# Substitutions in a minibinder against PemK

The target was the growth inhibitor PemK from Streptomyces.

Target sequence: MAVRRWDASRGGPRLAGAAHRPAPGEIWLAMVPLREDPARQLRHYCVVLAVHPGHAEVAQITTKDKDGRADHIRIPNDGWDKASGRAHWVEFGRTPRLVDYGMFLRSRPQGRCPAPVWRQLSRQVG

Starting binder sequence: PPDDDDDYRFRQVPLSAAPPGASFAEAQRWLAELRRRGLIDDEDYEVFDTRTGLWYLLRPAAQ

In silico complex, binder last:
Amino acid sequence: MAVRRWDASRGGPRLAGAAHRPAPGEIWLAMVPLREDPARQLRHYCVVLAVHPGHAEVAQITTKDKDGRADHIRIPNDGWDKASGRAHWVEFGRTPRLVDYGMFLRSRPQGRCPAPVWRQLSRQVG
Amino acid sequence: PPDDDDDYRFRQVPLSAAPPGASFAEAQRWLAELRRRGLIDDEDYEVFDTRTGLWYLLRPAAQ
Repeated sequence: MAVRRWDASRGGPRLAGAAHRPAPGEIWLAMVPLREDPARQLRHYCVVLAVHPGHAEVAQITTKDKDGRADHIRIPNDGWDKASGRAHWVEFGRTPRLVDYGMFLRSRPQGRCPAPVWRQLSRQVG
Repeated sequence: PPDDDDDYRFRQVPLSAAPPGASFAEAQRWLAELRRRGLIDDEDYEVFDTRTGLWYLLRPAAQ
């Protein structure tokens, strides 16, 4: 019996030739692992906090209302999410998520983290 | 421990129509087509499971 599935060994987008490697402060669209089950990955915008060989440390962005929570801060949408007019929040003070470069869904960053937000996030990374 | 991945009550809906061996880009285009056809709505979350290499939806549970 044939089982239909994606090939997990080629599960991420190919970065083209002069493809941009993710860099701290950039916003990317990626498949981001859940904390309680990291094998399950959901499509999110995220801010790159730090880069390593093969993966990045990221802060996940959500459109779910996180006002009043100490572990999120509001992040302006300066055009990096063209599909949504909703408010966005980025994780703050939480353990960064690890995203393999193969799970980045675009060949280029979608934008840059606004400077006030980046100053807050980057102080936590060191 | 806080589940910060939007803390949803969800049921899984497997997506079985994508061809075997599809690249991530091909799978994303196929999912976009399903969304255009109204088969996936804005409250559904596309999930990739690295253990199985399969896509499915997390769909809000019935109220």

Every structure and binding outcome described here was computed rather than measured.

## The acidic N-terminus and the helix

The first variant changed binder Asp4 to Asn and Pro19 to His, and predicted binding was greatly reduced. Asp4 had formed salt bridges with target Arg35 and Arg97, while Pro19 had no persistent contact. The variant could not be placed reliably. The starting pose may have depended on that negative charge, although His19 could also have been responsible.

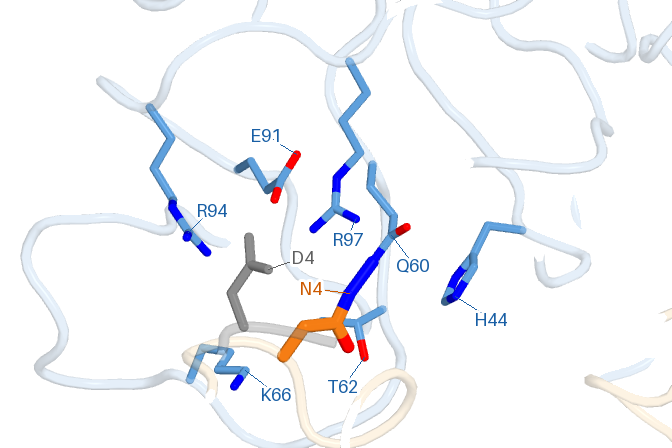
Binder Asp4 to Asn, with the old side chain gray, the new one orange, and target residues including Glu91, Arg94 and Arg97 blue. Each close-up shows one of several predicted models, with close polar atoms joined by dashes; some don't hold up in repeat predictions, and the text doesn't count them.

Ala18 to Ile, Gln28 to Glu and Tyr45 to Phe together improved predicted binding, and this variant became the incumbent, the best design so far. In the binder's helix, Gln28 had rested against target Leu105; Glu28 instead paired with target Arg43 and Arg106. Phe45, lacking the tyrosine hydroxyl, found new contacts with target Leu42 and His44, whereas Ile18 lost alanine's contact with target Trp6. The pose shifted, giving binder Glu46 a backbone hydrogen bond with target Arg43 and breaking the bridge from binder Asp4 to target Arg35. Both charge pairing and hydrophobic packing plausibly contributed.

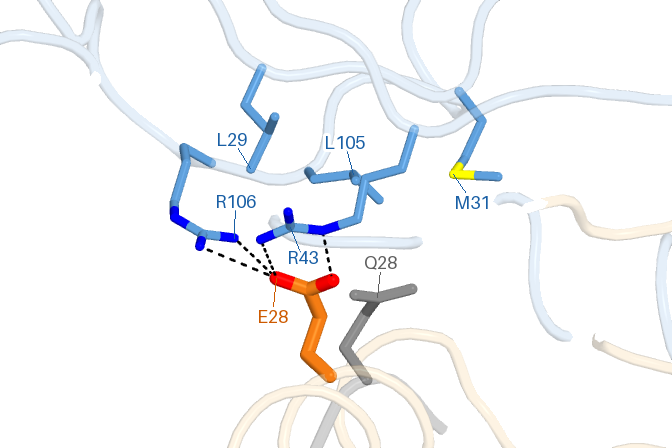
Binder Gln28 to Glu, with target Arg43, Leu105 and Arg106.

With Phe24 to Gln and Phe45 to Leu, predicted affinity fell. Binder Phe24 had touched target Trp6, Gly12, Met31, Met103 and Leu105, of which glutamine kept only Leu105. Leu45 retained target Leu42 but lost His44. Both rings probably covered these surfaces better than their replacements.

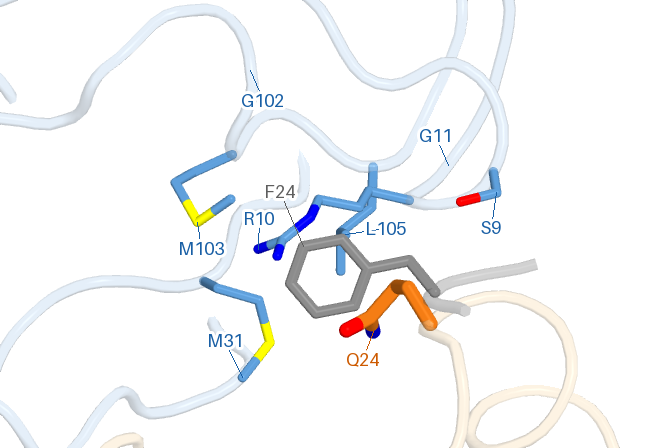
Binder Phe24 to Gln, with target Met31, Met103 and Leu105.

## The pairing strand and surrounding contacts

A variant combining Asp6 to Asn, Asp42 to Gln and Glu46 to Ser ranked far worse. Binder Asp6 had only grazed target Lys64, and Asp42 had brushed target Ala83 and Arg86. Glu46 had held target Arg43 through backbone pairing, packing and a salt bridge. No dependable pose emerged; serine may have been too short to lie along the arginine, but the removal of three negative charges confounded that reading.

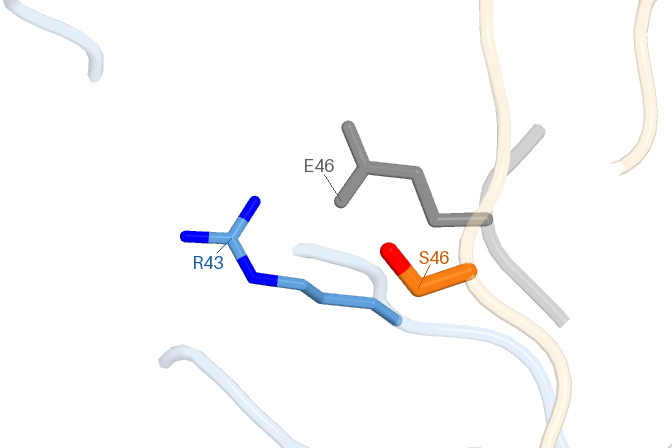
Binder Glu46 to Ser, with target Arg43.

Tyr8 to Asp left predicted binding essentially unchanged, and the incumbent stayed. The binder's tyrosine had lain against target Lys64, while aspartate found no lasting partner, suggesting that this contact contributed little.

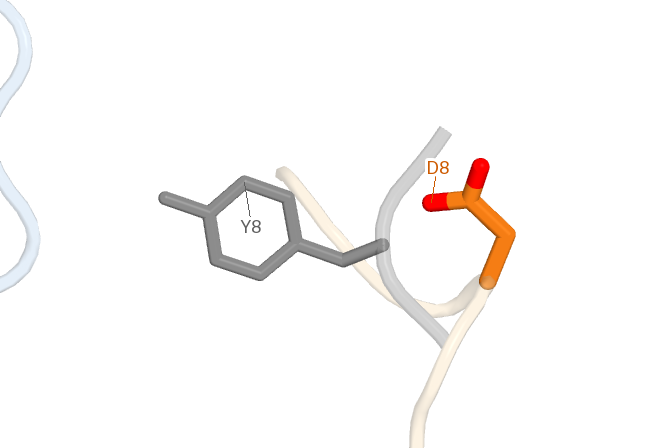
Binder Tyr8 to Asp, with the old binder laid onto the new pose and no target residue near enough to draw.

Thr52 to Trp with Trp55 to Val was predicted to diminish binding severely. Binder Thr52 had made no regular contact, and Trp55 had leaned on target Met31. The modelled complex became uncertain. Valine may have left the methionine uncovered, or the bulky new tryptophan may have disturbed the binder's loop.

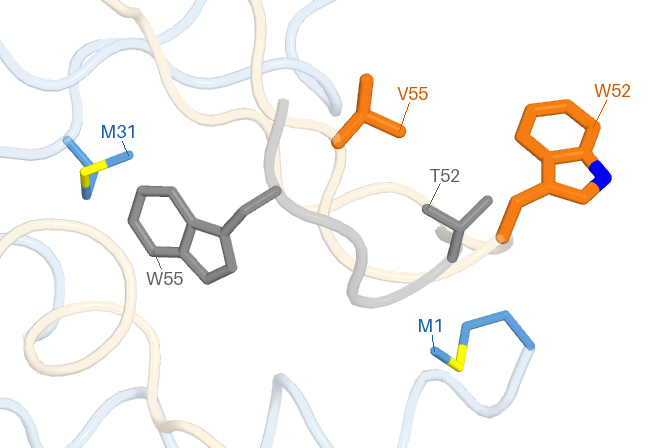
Binder Thr52 to Trp and Trp55 to Val, laid onto the earlier pose, with target Met1 and Met31.

Predicted affinity fell steeply with Asp3 to Val and Phe48 to Asn. Binder Asp3 had formed salt bridges with target Arg35 and Arg97. Phe48 had touched target Trp6 and paired its backbone with target Gln41. Asparagine suits a β-strand less well than phenylalanine and might have loosened that pairing, though no trustworthy pose was available to check.

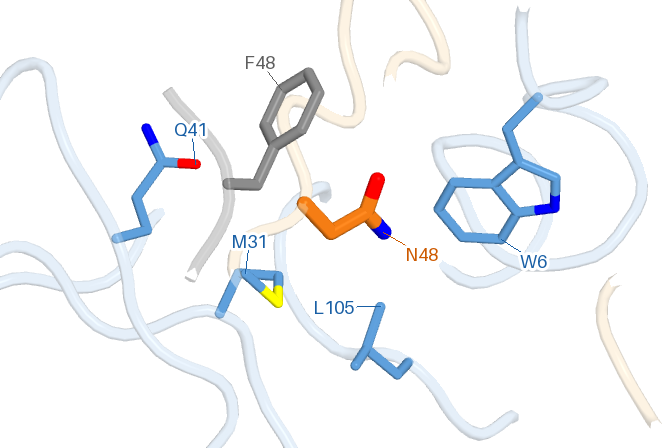
Binder Phe48 to Asn, with target Trp6, Met31, Gln41 and Leu105.

Asp4 to Tyr and Thr50 to Ser ranked better, and both were carried forward. By now binder Asp4 sat near the similarly charged target Glu36; tyrosine removed that charge and settled against target Leu34, although binder Asp3 then lay near Glu36. Ser50 kept threonine's hydrogen bonds to the backbone of target Ala39 while shedding its packing against Trp6, Ala39 and Gln41. Trading repulsion for a hydrophobic contact was a plausible explanation, but neither substitution was tested alone.

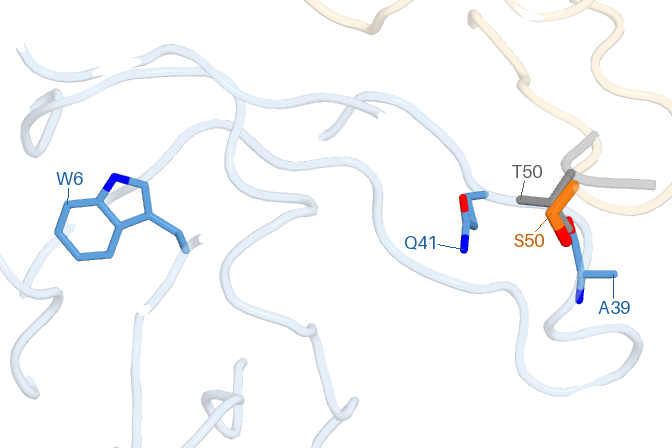
Binder Thr50 to Ser, with target Trp6, Ala39 and Gln41.

Glu46 to Gln, on its own, was predicted to boost binding and joined the incumbent. Glutamine preserved the backbone hydrogen bond and packing with target Arg43 but gave up the salt bridge, which was evidently dispensable. Binder Glu28 gained packing against the same arginine, so perhaps one acidic partner served it better than two.

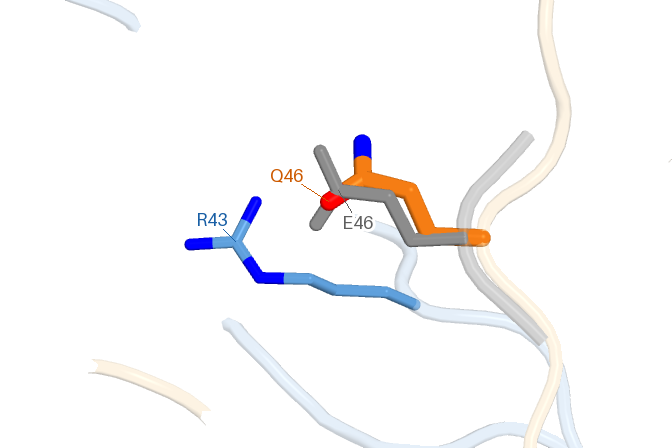
Binder Glu46 to Gln, with target Arg43.

## The methionine patch and the charged loops

Phe24 to Tyr with Glu43 to Gln was expected to hurt binding. Binder Tyr24 still touched target Met31, Met103 and Leu105 and added a hydrogen bond to target Gln41, while Gln43 made fuller contact with target Arg86. These contacts did not explain the loss.

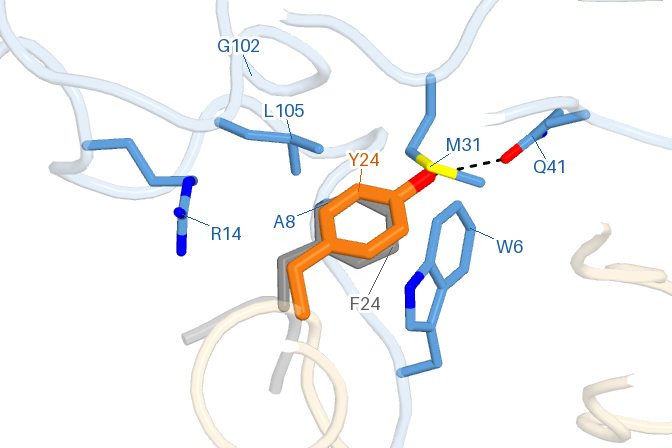
Binder Phe24 to Tyr, with target Met31, Gln41 and Leu105.

The combination of Phe24 to Asp, Val47 to Gln and Phe48 to Tyr sharply reduced predicted binding. In the incumbent, Phe24 had covered the target's methionine patch, Val47 had met target Leu42, and Phe48 had paired with the backbone of target Gln41. The variant had no convincing placement, possibly because charged and polar side chains suited those hydrophobic surfaces poorly.

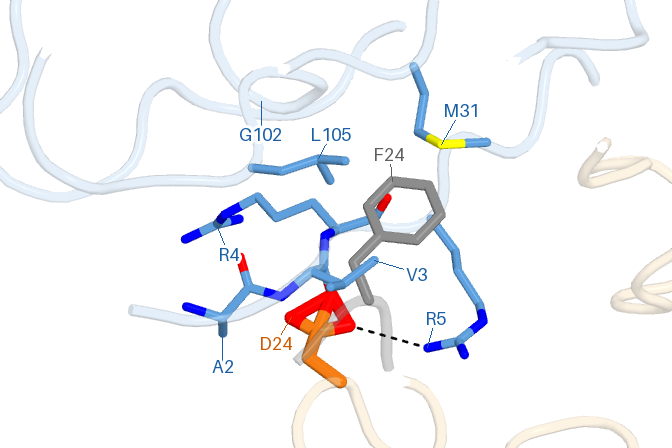
Binder Phe24 to Asp, with target residues including Met31, Gly102 and Leu105.

With Asp3 to Val and Ala25 to Thr, predicted affinity rose, giving a new incumbent. Binder Asp3 had formed salt bridges with target Arg35, Arg94 and Arg97, but had also lain close to target Glu36 and Glu91. Val3 only skimmed target Leu34 and Arg40, and position 25 had no stable contact before or after. New salt bridges joined binder Asp6 to target Lys66 and Arg94, and binder Asp7 to target Arg69, so the acidic segment may have found a more favorable arrangement. Val3 had also been in the Asn48 variant, which made asparagine the likelier cause of that earlier loss.

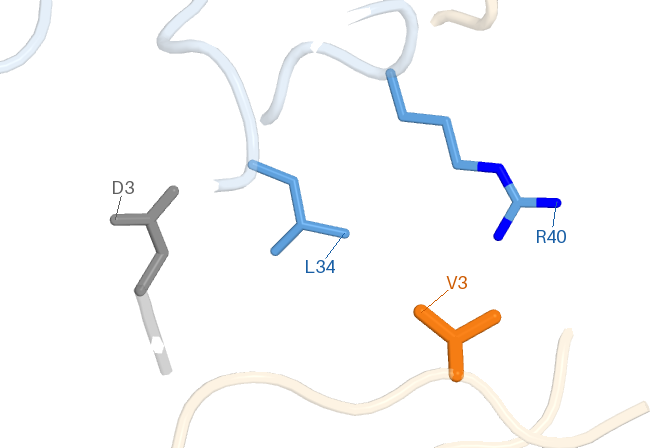
Binder Asp3 to Val, with the old binder laid onto the new pose beside target Leu34 and Arg40.

Phe24 to Pro plus Glu43 to Gln ranked worse. Binder Pro24 reached target Met31 but neither Met103 nor Leu105. Gln43 kept a backbone hydrogen bond to target Lys64 and added contact with Arg86. Poorer coverage of the patch was a likely cause, although Gln43, shared with the earlier Tyr24 variant, could not be cleared.

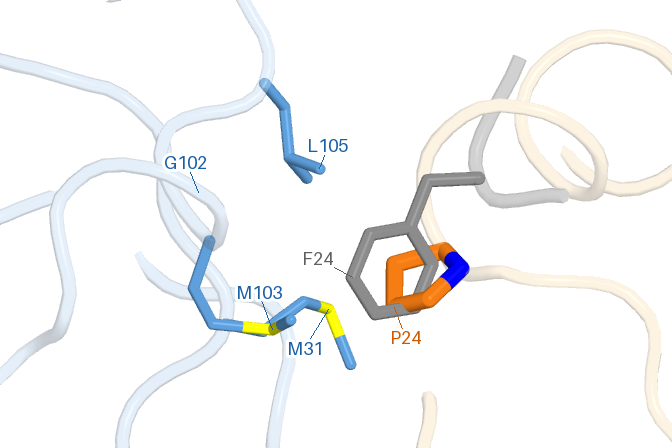
Binder Phe24 to Pro, with target Met31, Gly102, Met103 and Leu105.

Gln46 to Arg and Leu58 to Ile were expected to hurt binding badly. Binder Gln46 had lain along target Arg43, whereas Leu58 had scarcely reached target Leu42. No reliable complex was obtained. Repulsion between neighboring arginines was a reasonable suspicion, but the isoleucine's effect was not separated.

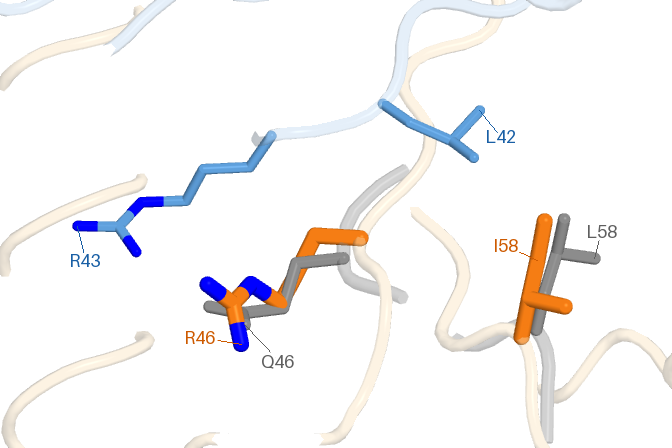
Binder Gln46 to Arg and Leu58 to Ile, laid onto the earlier pose, with target Leu42 and Arg43.

Asp7 to Ser, Phe24 to Tyr and Arg51 to Met together greatly reduced predicted binding. Binder Asp7 had paired with target Arg69, Arg51 with target Asp37, and Phe24 had occupied the methionine patch. The new pose was unresolved, but neutral side chains could not keep either salt bridge, and a hydroxyl at the patch may have added a cost.

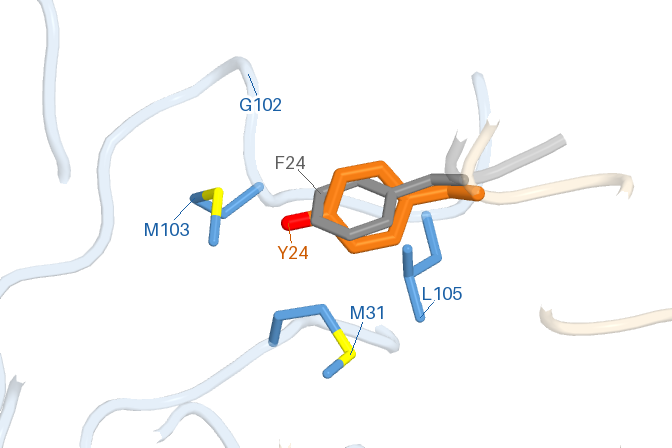
Binder Phe24 to Tyr, laid onto the earlier pose, with target Met31, Gly102, Met103 and Leu105.

A variant carrying Asp6 to Gln, Gln46 to Glu and Tyr56 to Asp ranked far worse. Binder Asp6 had bridged target Lys66 and Arg94, and Tyr56 had both packed against and hydrogen-bonded to target Arg40. Glu46 reversed the earlier gain beside target Arg43. With no credible pose, the loss could not be divided among these changes.

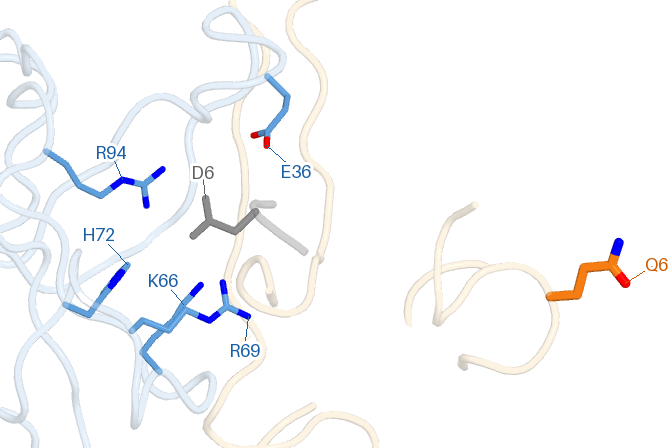
Binder Asp6 to Gln, laid onto the earlier pose, with target Glu36, Lys66 and Arg94.

## The whole interface

The best design carried Asp3 to Val, Asp4 to Tyr, Ala18 to Ile, Ala25 to Thr, Gln28 to Glu, Tyr45 to Phe, Glu46 to Gln and Thr50 to Ser. It ranked far better than the start, and its interface was predicted with confidence.

Final binder sequence: PPVYDDDYRFRQVPLSAIPPGASFTEAERWLAELRRRGLIDDEDFQVFDSRTGLWYLLRPAAQ

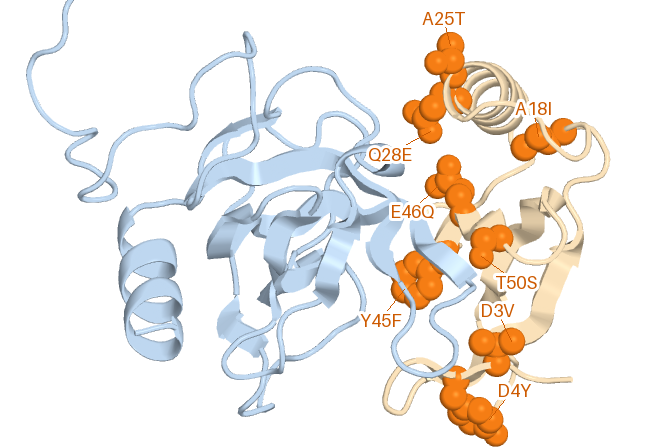
The final complex, with the target pale blue, the binder pale orange, and side chains that differ from the start as orange spheres.

The predictions favored a binder whose backbone at positions 46, 48 and 50 paired with target Arg43, Gln41 and Ala39. Along that stretch, they favored hydrophobic Phe45 and Val47 against target Leu42, phenylalanine at 48, and neutral glutamine at 46, the only gain isolated by a single substitution. In the helix, the preferred design placed Phe24 on target Met31, Met103 and Leu105, supported by Trp55 from a nearby strand, and Glu28 against target Arg43 and Arg106.

At the edges, the predictions favored uncharged binder residues at 3 and 4, acids at 6 and 7 facing target Lys66, Arg94 and Arg69, Arg51 opposite target Asp37, and Tyr56 against target Arg40. They argued against replacing binder Phe24, putting serine or arginine at 46, losing the rings at 48, 55 or 56, and neutralizing positions 6, 7 or 51, although each warning came from variants with several substitutions.